Side-chain swaps in a minibinder against a NatK-like domain protein

A glycine near the end of a helix is the most distinctive residue of this site: having no side chain, it leaves the backbone accessible beside a bulky phenylalanine. The target is a sensor histidine kinase NatK-like C-terminal domain-containing protein from Bacilli.

Target sequence: MNKKEYTEVLNNLLDNGIEGLSQSDTVRYTKEILIKYEKKKADLLWEKENYKKSWTDDELKVVLSTAPTEENILLMAKGFKRGTGSIELIYRWASTPQYVIKDRNKDDVNFIKQIKRVAKEIGWRGF

Starting minibinder, 71 residues: MSGLSRFGKDYEEHAKDLIAALLQSLAEQFNLSEETFERARREMEEAFATAPDKKEALRRVVAVRERARRQ

A model of the two together, with the target as the first chain:
Amino acid sequence: MNKKEYTEVLNNLLDNGIEGLSQSDTVRYTKEILIKYEKKKADLLWEKENYKKSWTDDELKVVLSTAPTEENILLMAKGFKRGTGSIELIYRWASTPQYVIKDRNKDDVNFIKQIKRVAKEIGWRGF
Amino acid sequence: MSGLSRFGKDYEEHAKDLIAALLQSLAEQFNLSEETFERARREMEEAFATAPDKKEALRRVVAVRERARRQ
Repeated sequence: MNKKEYTEVLNNLLDNGIEGLSQSDTVRYTKEILIKYEKKKADLLWEKENYKKSWTDDELKVVLSTAPTEENILLMAKGFKRGTGSIELIYRWASTPQYVIKDRNKDDVNFIKQIKRVAKEIGWRGF
Repeated sequence: MSGLSRFGKDYEEHAKDLIAALLQSLAEQFNLSEETFERARREMEEAFATAPDKKEALRRVVAVRERARRQ
């Protein structure tokens, strides 16, 4: 299927719509499933050049300066050439209260300490 | 040639997407004036356009964000 044929099929699908949804809701839903599809296929879509490398403070500040949406997680993973799971983990630890981190015996892990320190510096409040 | 394209298409695309995401989050968290928002956009674009490498561009973009949120 070439680009023109693919476009025609997709447009026809959108025009027929989804049962019970308006045209605008059909388009919005389609955007959401494309994001989920890309996230699910992330290992095939870009090279994870920086996998398992340390994070700089400035990189963490950029990640933690955006909301933890699926779209932003995908954008950060692609742009920093890492897995989406790595971005999700940053947001998860940033949003985890310090007493919970201590209760899990994770308060001495350097990466988690870096995340919490950076989050405090930029005023992270859990979007 | 645009300064955003000087390190290739991947750099330019990441810069544009990142600036958009940062500005959206700023606008959602802080009630920025239109003037402050547009100044931040321009300064973030300039950071990616003129920085000697990606590391410095990220540092400058973070600094722009921090200045904007304090206003």

All structures and effects described here are computed, and none is measured by experiment. The binder meets the target with its first and third helices. Each mutant is compared with the reference, the best design up to that point, which is initially the starting sequence.

Following L58N in binder helix 3, the complex shows impaired predicted binding. The leucine rests against target F80, whereas the asparagine mutant cannot be placed on the target with confidence. A polar amide is probably a poor substitute for a hydrocarbon beside this aromatic ring. L58 stays.

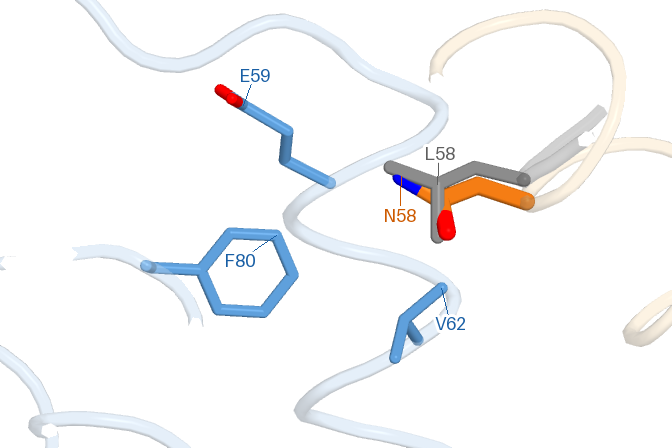
Binder L58N beside target E59, V62 and F80, with the old side chain gray, the new one orange and target residues blue. The close-ups each come from a single predicted structure, whose polar contacts are dashed; the text goes by what most predictions agree on, which may be fewer bonds.

With D17A and V62L together, predicted binding improves on the reference. Binder V62 touches only target K61, while the longer leucine spans target D58, K61 and V62. In helix 1, A17 keeps the aspartate's contact with target L75 and adds K78. Elsewhere, binder H14 gains a hydrogen bond to the target K78 backbone and contact with K81, binder L18 exchanges target V62 for G79, and binder R65 loses its hydrogen bond to target S65. Broader nonpolar packing may explain the gain, although neither swap can be credited alone. Both enter the reference.

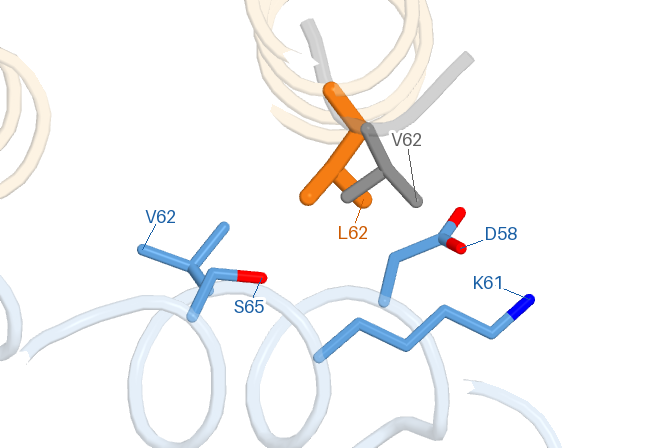
Binder V62L with target D58, K61, V62 and S65.

The predicted effect of L18I in helix 1 is unfavorable for binding. Leucine lies across target M76, G79 and F80, and isoleucine retains only F80. As the two are isomers, shape is the likely cause: isoleucine branches next to the backbone and has a narrower tip to cover the patch. L18 is retained.

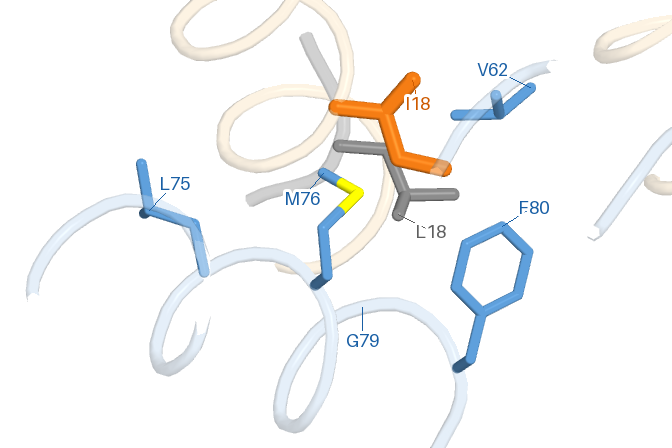
Binder L18I with target V62, L75, M76, G79 and F80.

Following D10E and Q29I, at opposite ends of helix 1, modelled binding is essentially unchanged. E10 preserves the salt bridge to target K81 but approaches the like charge of target E49, and I29 lies against target F127 as the glutamine does. Binder H14 loses its bond to the target K78 backbone. Both swapped positions keep their partners, which may account for the tie, and neither swap is adopted.

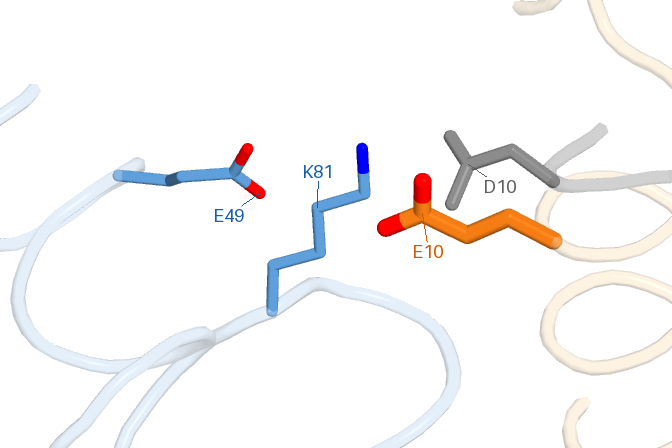
Binder D10E with target E49 and K81.

With A21S and S25I in helix 1, predicted binding deteriorates sharply. In the reference, A21 touches target L75, while S25 sits against target T66 and F127 and hydrogen-bonds to N72 and the A67 backbone. The mutant has no reliable bound arrangement. Isoleucine lacks the serine hydroxyl, and S21 would bring a polar group to a nonpolar contact, so either swap could contribute. Both are discarded.

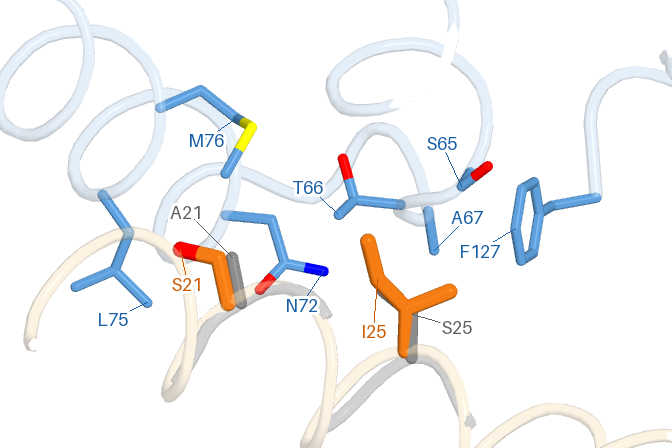
Binder S25I and A21S, laid onto the reference pose, with target S65, T66, A67, N72, L75, M76 and F127.

H14A in helix 1 has a favorable effect on computed binding. Alanine keeps the contact with target G79 but gives up the histidine's contact with K81 and its hydrogen bond to the K78 backbone. These losses do not explain an improvement; possibly the rigid ring fits awkwardly enough to outweigh its bond. This mutant becomes the reference.

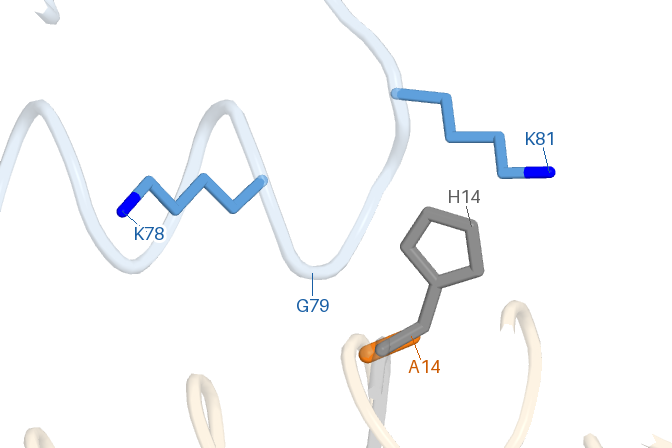
Binder H14A with target K78, G79 and K81.

Following S25H, the complex shows severely impaired predicted binding. Histidine touches target S65, T66 and A67 but does not reproduce the serine's hydrogen bonds to A67 and N72. Binder A21 also parts from target T66, and binder K54 loses its bond to the target G79 backbone. The ring appears too large to let helix 1 settle against the target loop. S25 stays.

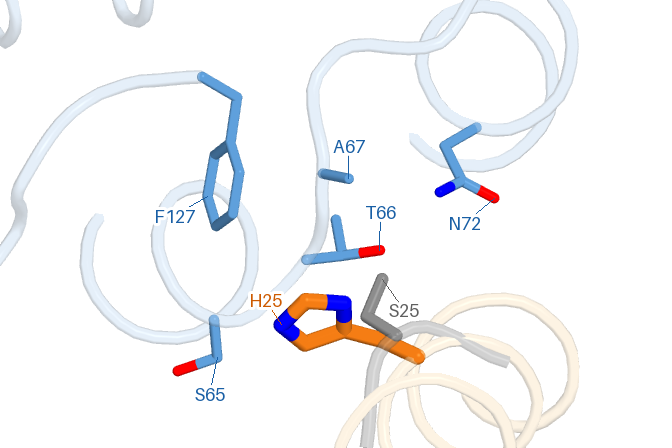
Binder S25H with target S65, T66, A67, N72 and F127.

For L22I combined with V61I, predicted binding falls far below that of the reference. L22 in helix 1 covers target V62, S65 and T66, whereas I22 reaches only S65. Position 61 in helix 3 has no consistent target contact in either form. The binder shifts: its residues 14 and 18 leave target G79, L18 also leaves target F80, L18 and L58 meet target V62, and R65 bonds to target S65. Lost packing at position 22 is a plausible cause, but an indirect effect of V61I cannot be excluded. Neither is kept.

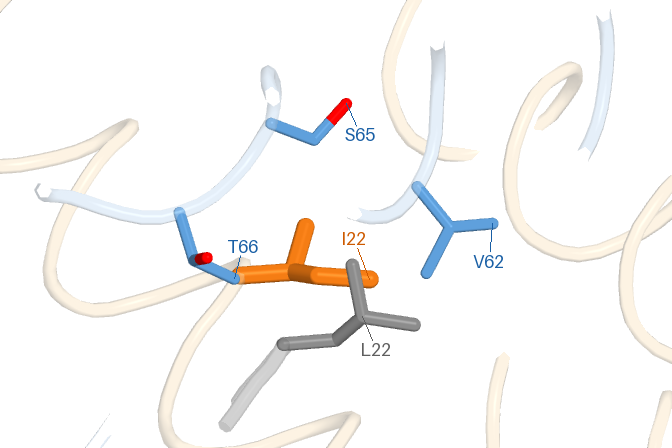
Binder L22I with target V62, S65 and T66.

The expected effect of A14Q is favorable for binding. Glutamine maintains the alanine's contact with target G79 and extends to K81. Histidine also reaches both yet ranks below alanine, so reach alone is not the explanation. A flexible, slender side chain may make these contacts more comfortably than a ring. Q14 joins the reference.

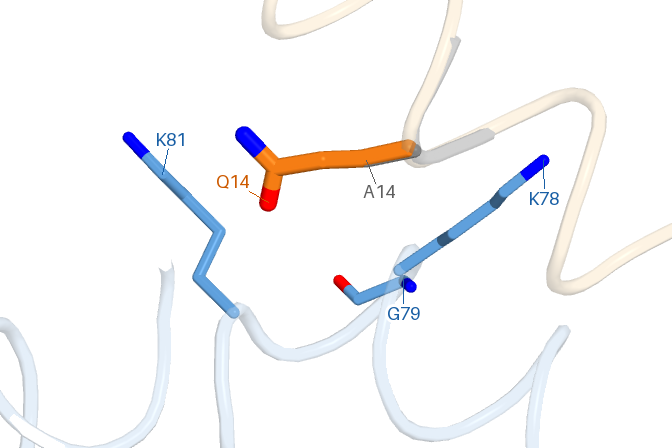
Binder A14Q with target K78, G79 and K81.

Following L18M, modelled binding is impaired. Methionine meets the same target residues as leucine, M76, G79 and F80, although binder D10 no longer packs against target K81. The local contacts leave the decline unexplained. Methionine may fill the space less snugly, or pay more to immobilize its flexible chain. The reference keeps L18.

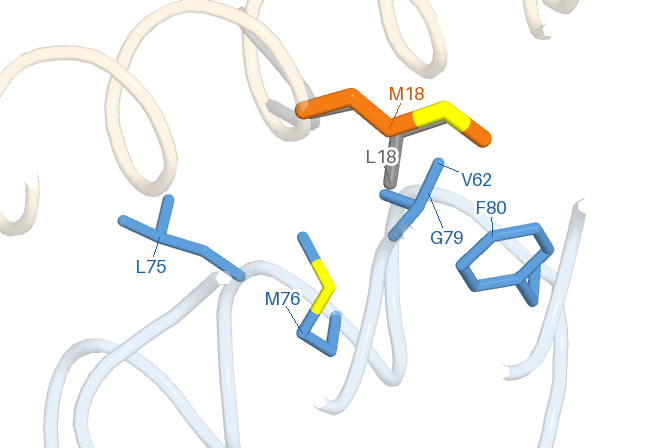
Binder L18M with target V62, L75, M76, G79 and F80.

With A17S, predicted binding remains about level with the reference. Serine touches target L75 just as alanine does, and its hydroxyl finds no bonding partner on the target. The position seems to accept either small residue, and A17 is retained.

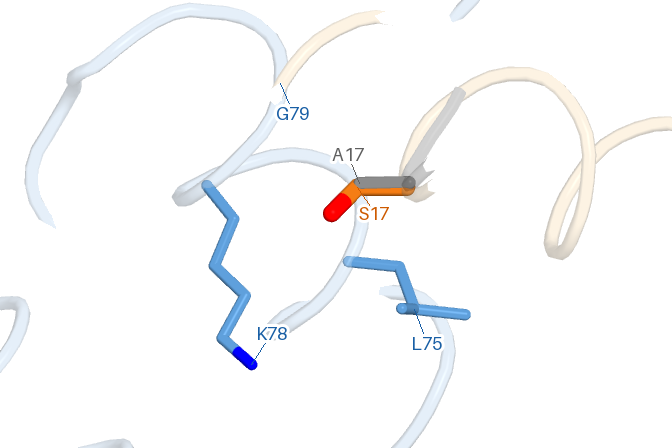
Binder A17S with target L75, K78 and G79.

Q24R in helix 1 is about neutral for computed binding. Glutamine only grazes target E71 and N72, whereas arginine lies against E71, forms a salt bridge with it and hydrogen-bonds to N72. The added contacts bring no clear benefit, perhaps because water competes for these groups and ordering a long side chain has a cost. The swap is not carried forward.

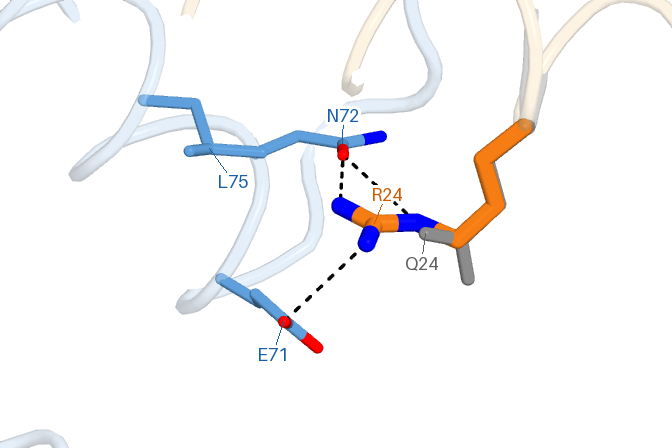
Binder Q24R with target E71, N72 and L75.

Following K54L and R65L in helix 3, the complex shows greatly impaired predicted binding. L54 cannot donate the lysine's hydrogen bond to the target G79 backbone and makes no lasting contact, while L65 only brushes target S65, against which the arginine rests. Binder Q14 picks up a bond to the G79 backbone and A17 reaches target K78, but binder D10, A21 and S25 lose packing against target K81, T66 and F127, respectively. Leucine probably lacks the reach or polarity needed at one or both positions. Both swaps are rejected.

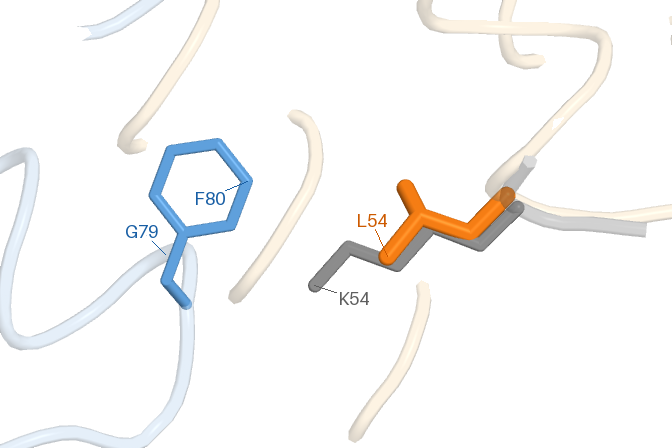
Binder K54L with target G79 and F80.

With L58V, predicted binding deteriorates. Leucine contacts target E59 and F80, but the shorter valine meets only target D58. Helix 1 loosens too, as binder A21 loses target T66 and binder L22 loses target S65 and T66. Nonpolar character seems insufficient without the length to reach F80, and L58 stays.

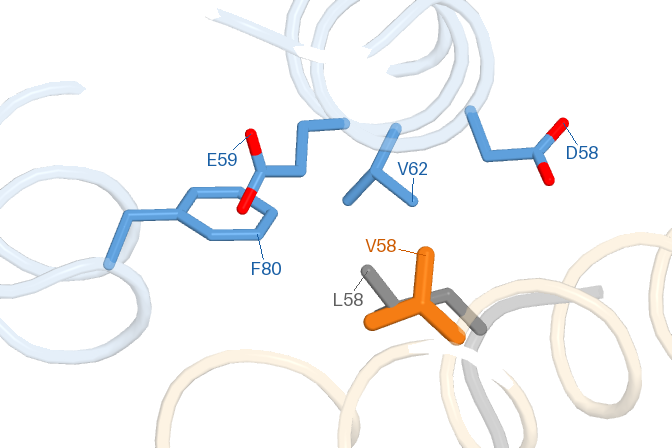
Binder L58V with target D58, E59, V62 and F80.

The modelled effect of L58Y is unfavorable for binding. Tyrosine keeps target E59 and F80 and adds target V62, and binder A21 gains target N72. However, binder K54 loses its bond to the target G79 backbone, and binder L62 loses target D58. The larger ring may displace its neighbors on helix 3. The reference is unchanged.

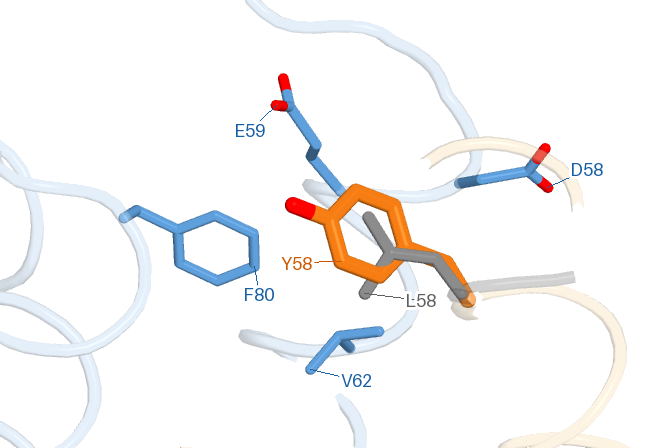
Binder L58Y with target D58, E59, V62 and F80.

Following S25L, predicted binding is severely impaired. Serine fits against target T66 and F127 while bonding to A67 and N72, and with leucine no dependable docking emerges. Together with S25H and the mutant containing S25I, this suggests a need for a small hydrogen-bonding residue, although size and bonding are not tested separately. S25 is retained.

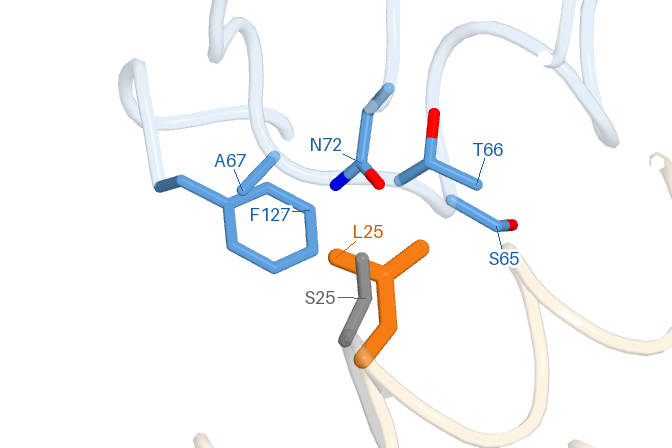
Binder S25L, laid onto the reference pose, with target S65, T66, A67, N72 and F127.

The best design overall differs from the start by H14Q, D17A and V62L. It is predicted to bind far better than the start, and its interface is modelled with confidence.

Final sequence: MSGLSRFGKDYEEQAKALIAALLQSLAEQFNLSEETFERARREMEEAFATAPDKKEALRRVLAVRERARRQ

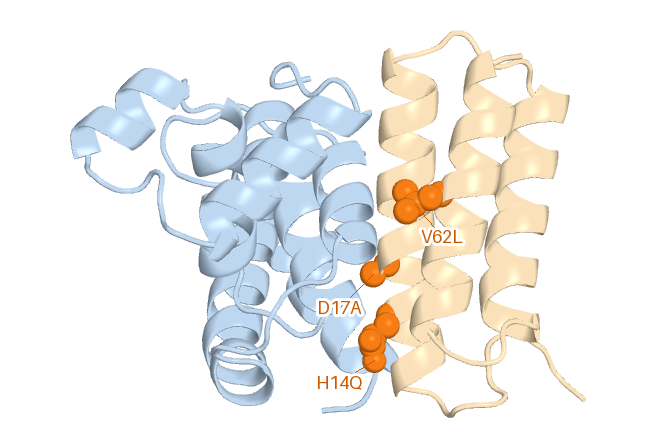
The final complex, with the target pale blue, the binder pale orange and the side chains changed by H14Q, D17A and V62L as orange spheres.

The predictions favor a binder that lays leucines across the nonpolar center of this site: L18 on target M76, G79 and F80, L22 on target V62, S65 and T66, L58 on target E59 and F80, and L62 on target D58, K61 and V62. Leucine outranks isoleucine and methionine at position 18, and asparagine, valine and tyrosine at 58, while support at 22 and 62 comes only from paired swaps. Binder position 25 favors serine, bonded to target N72 and the A67 backbone, and bulk there is best avoided.

Around this center, the predictions favor glutamine over alanine, and alanine over histidine, at binder position 14, with small residues at 17 and 21 facing target L75. Binder K54, bonded to the target G79 backbone, and R65, resting on target S65, should not both be exchanged for leucine. The salt bridge from binder position 10 to target K81 forms with either acid, and a further one to target E71 offers no clear predicted gain.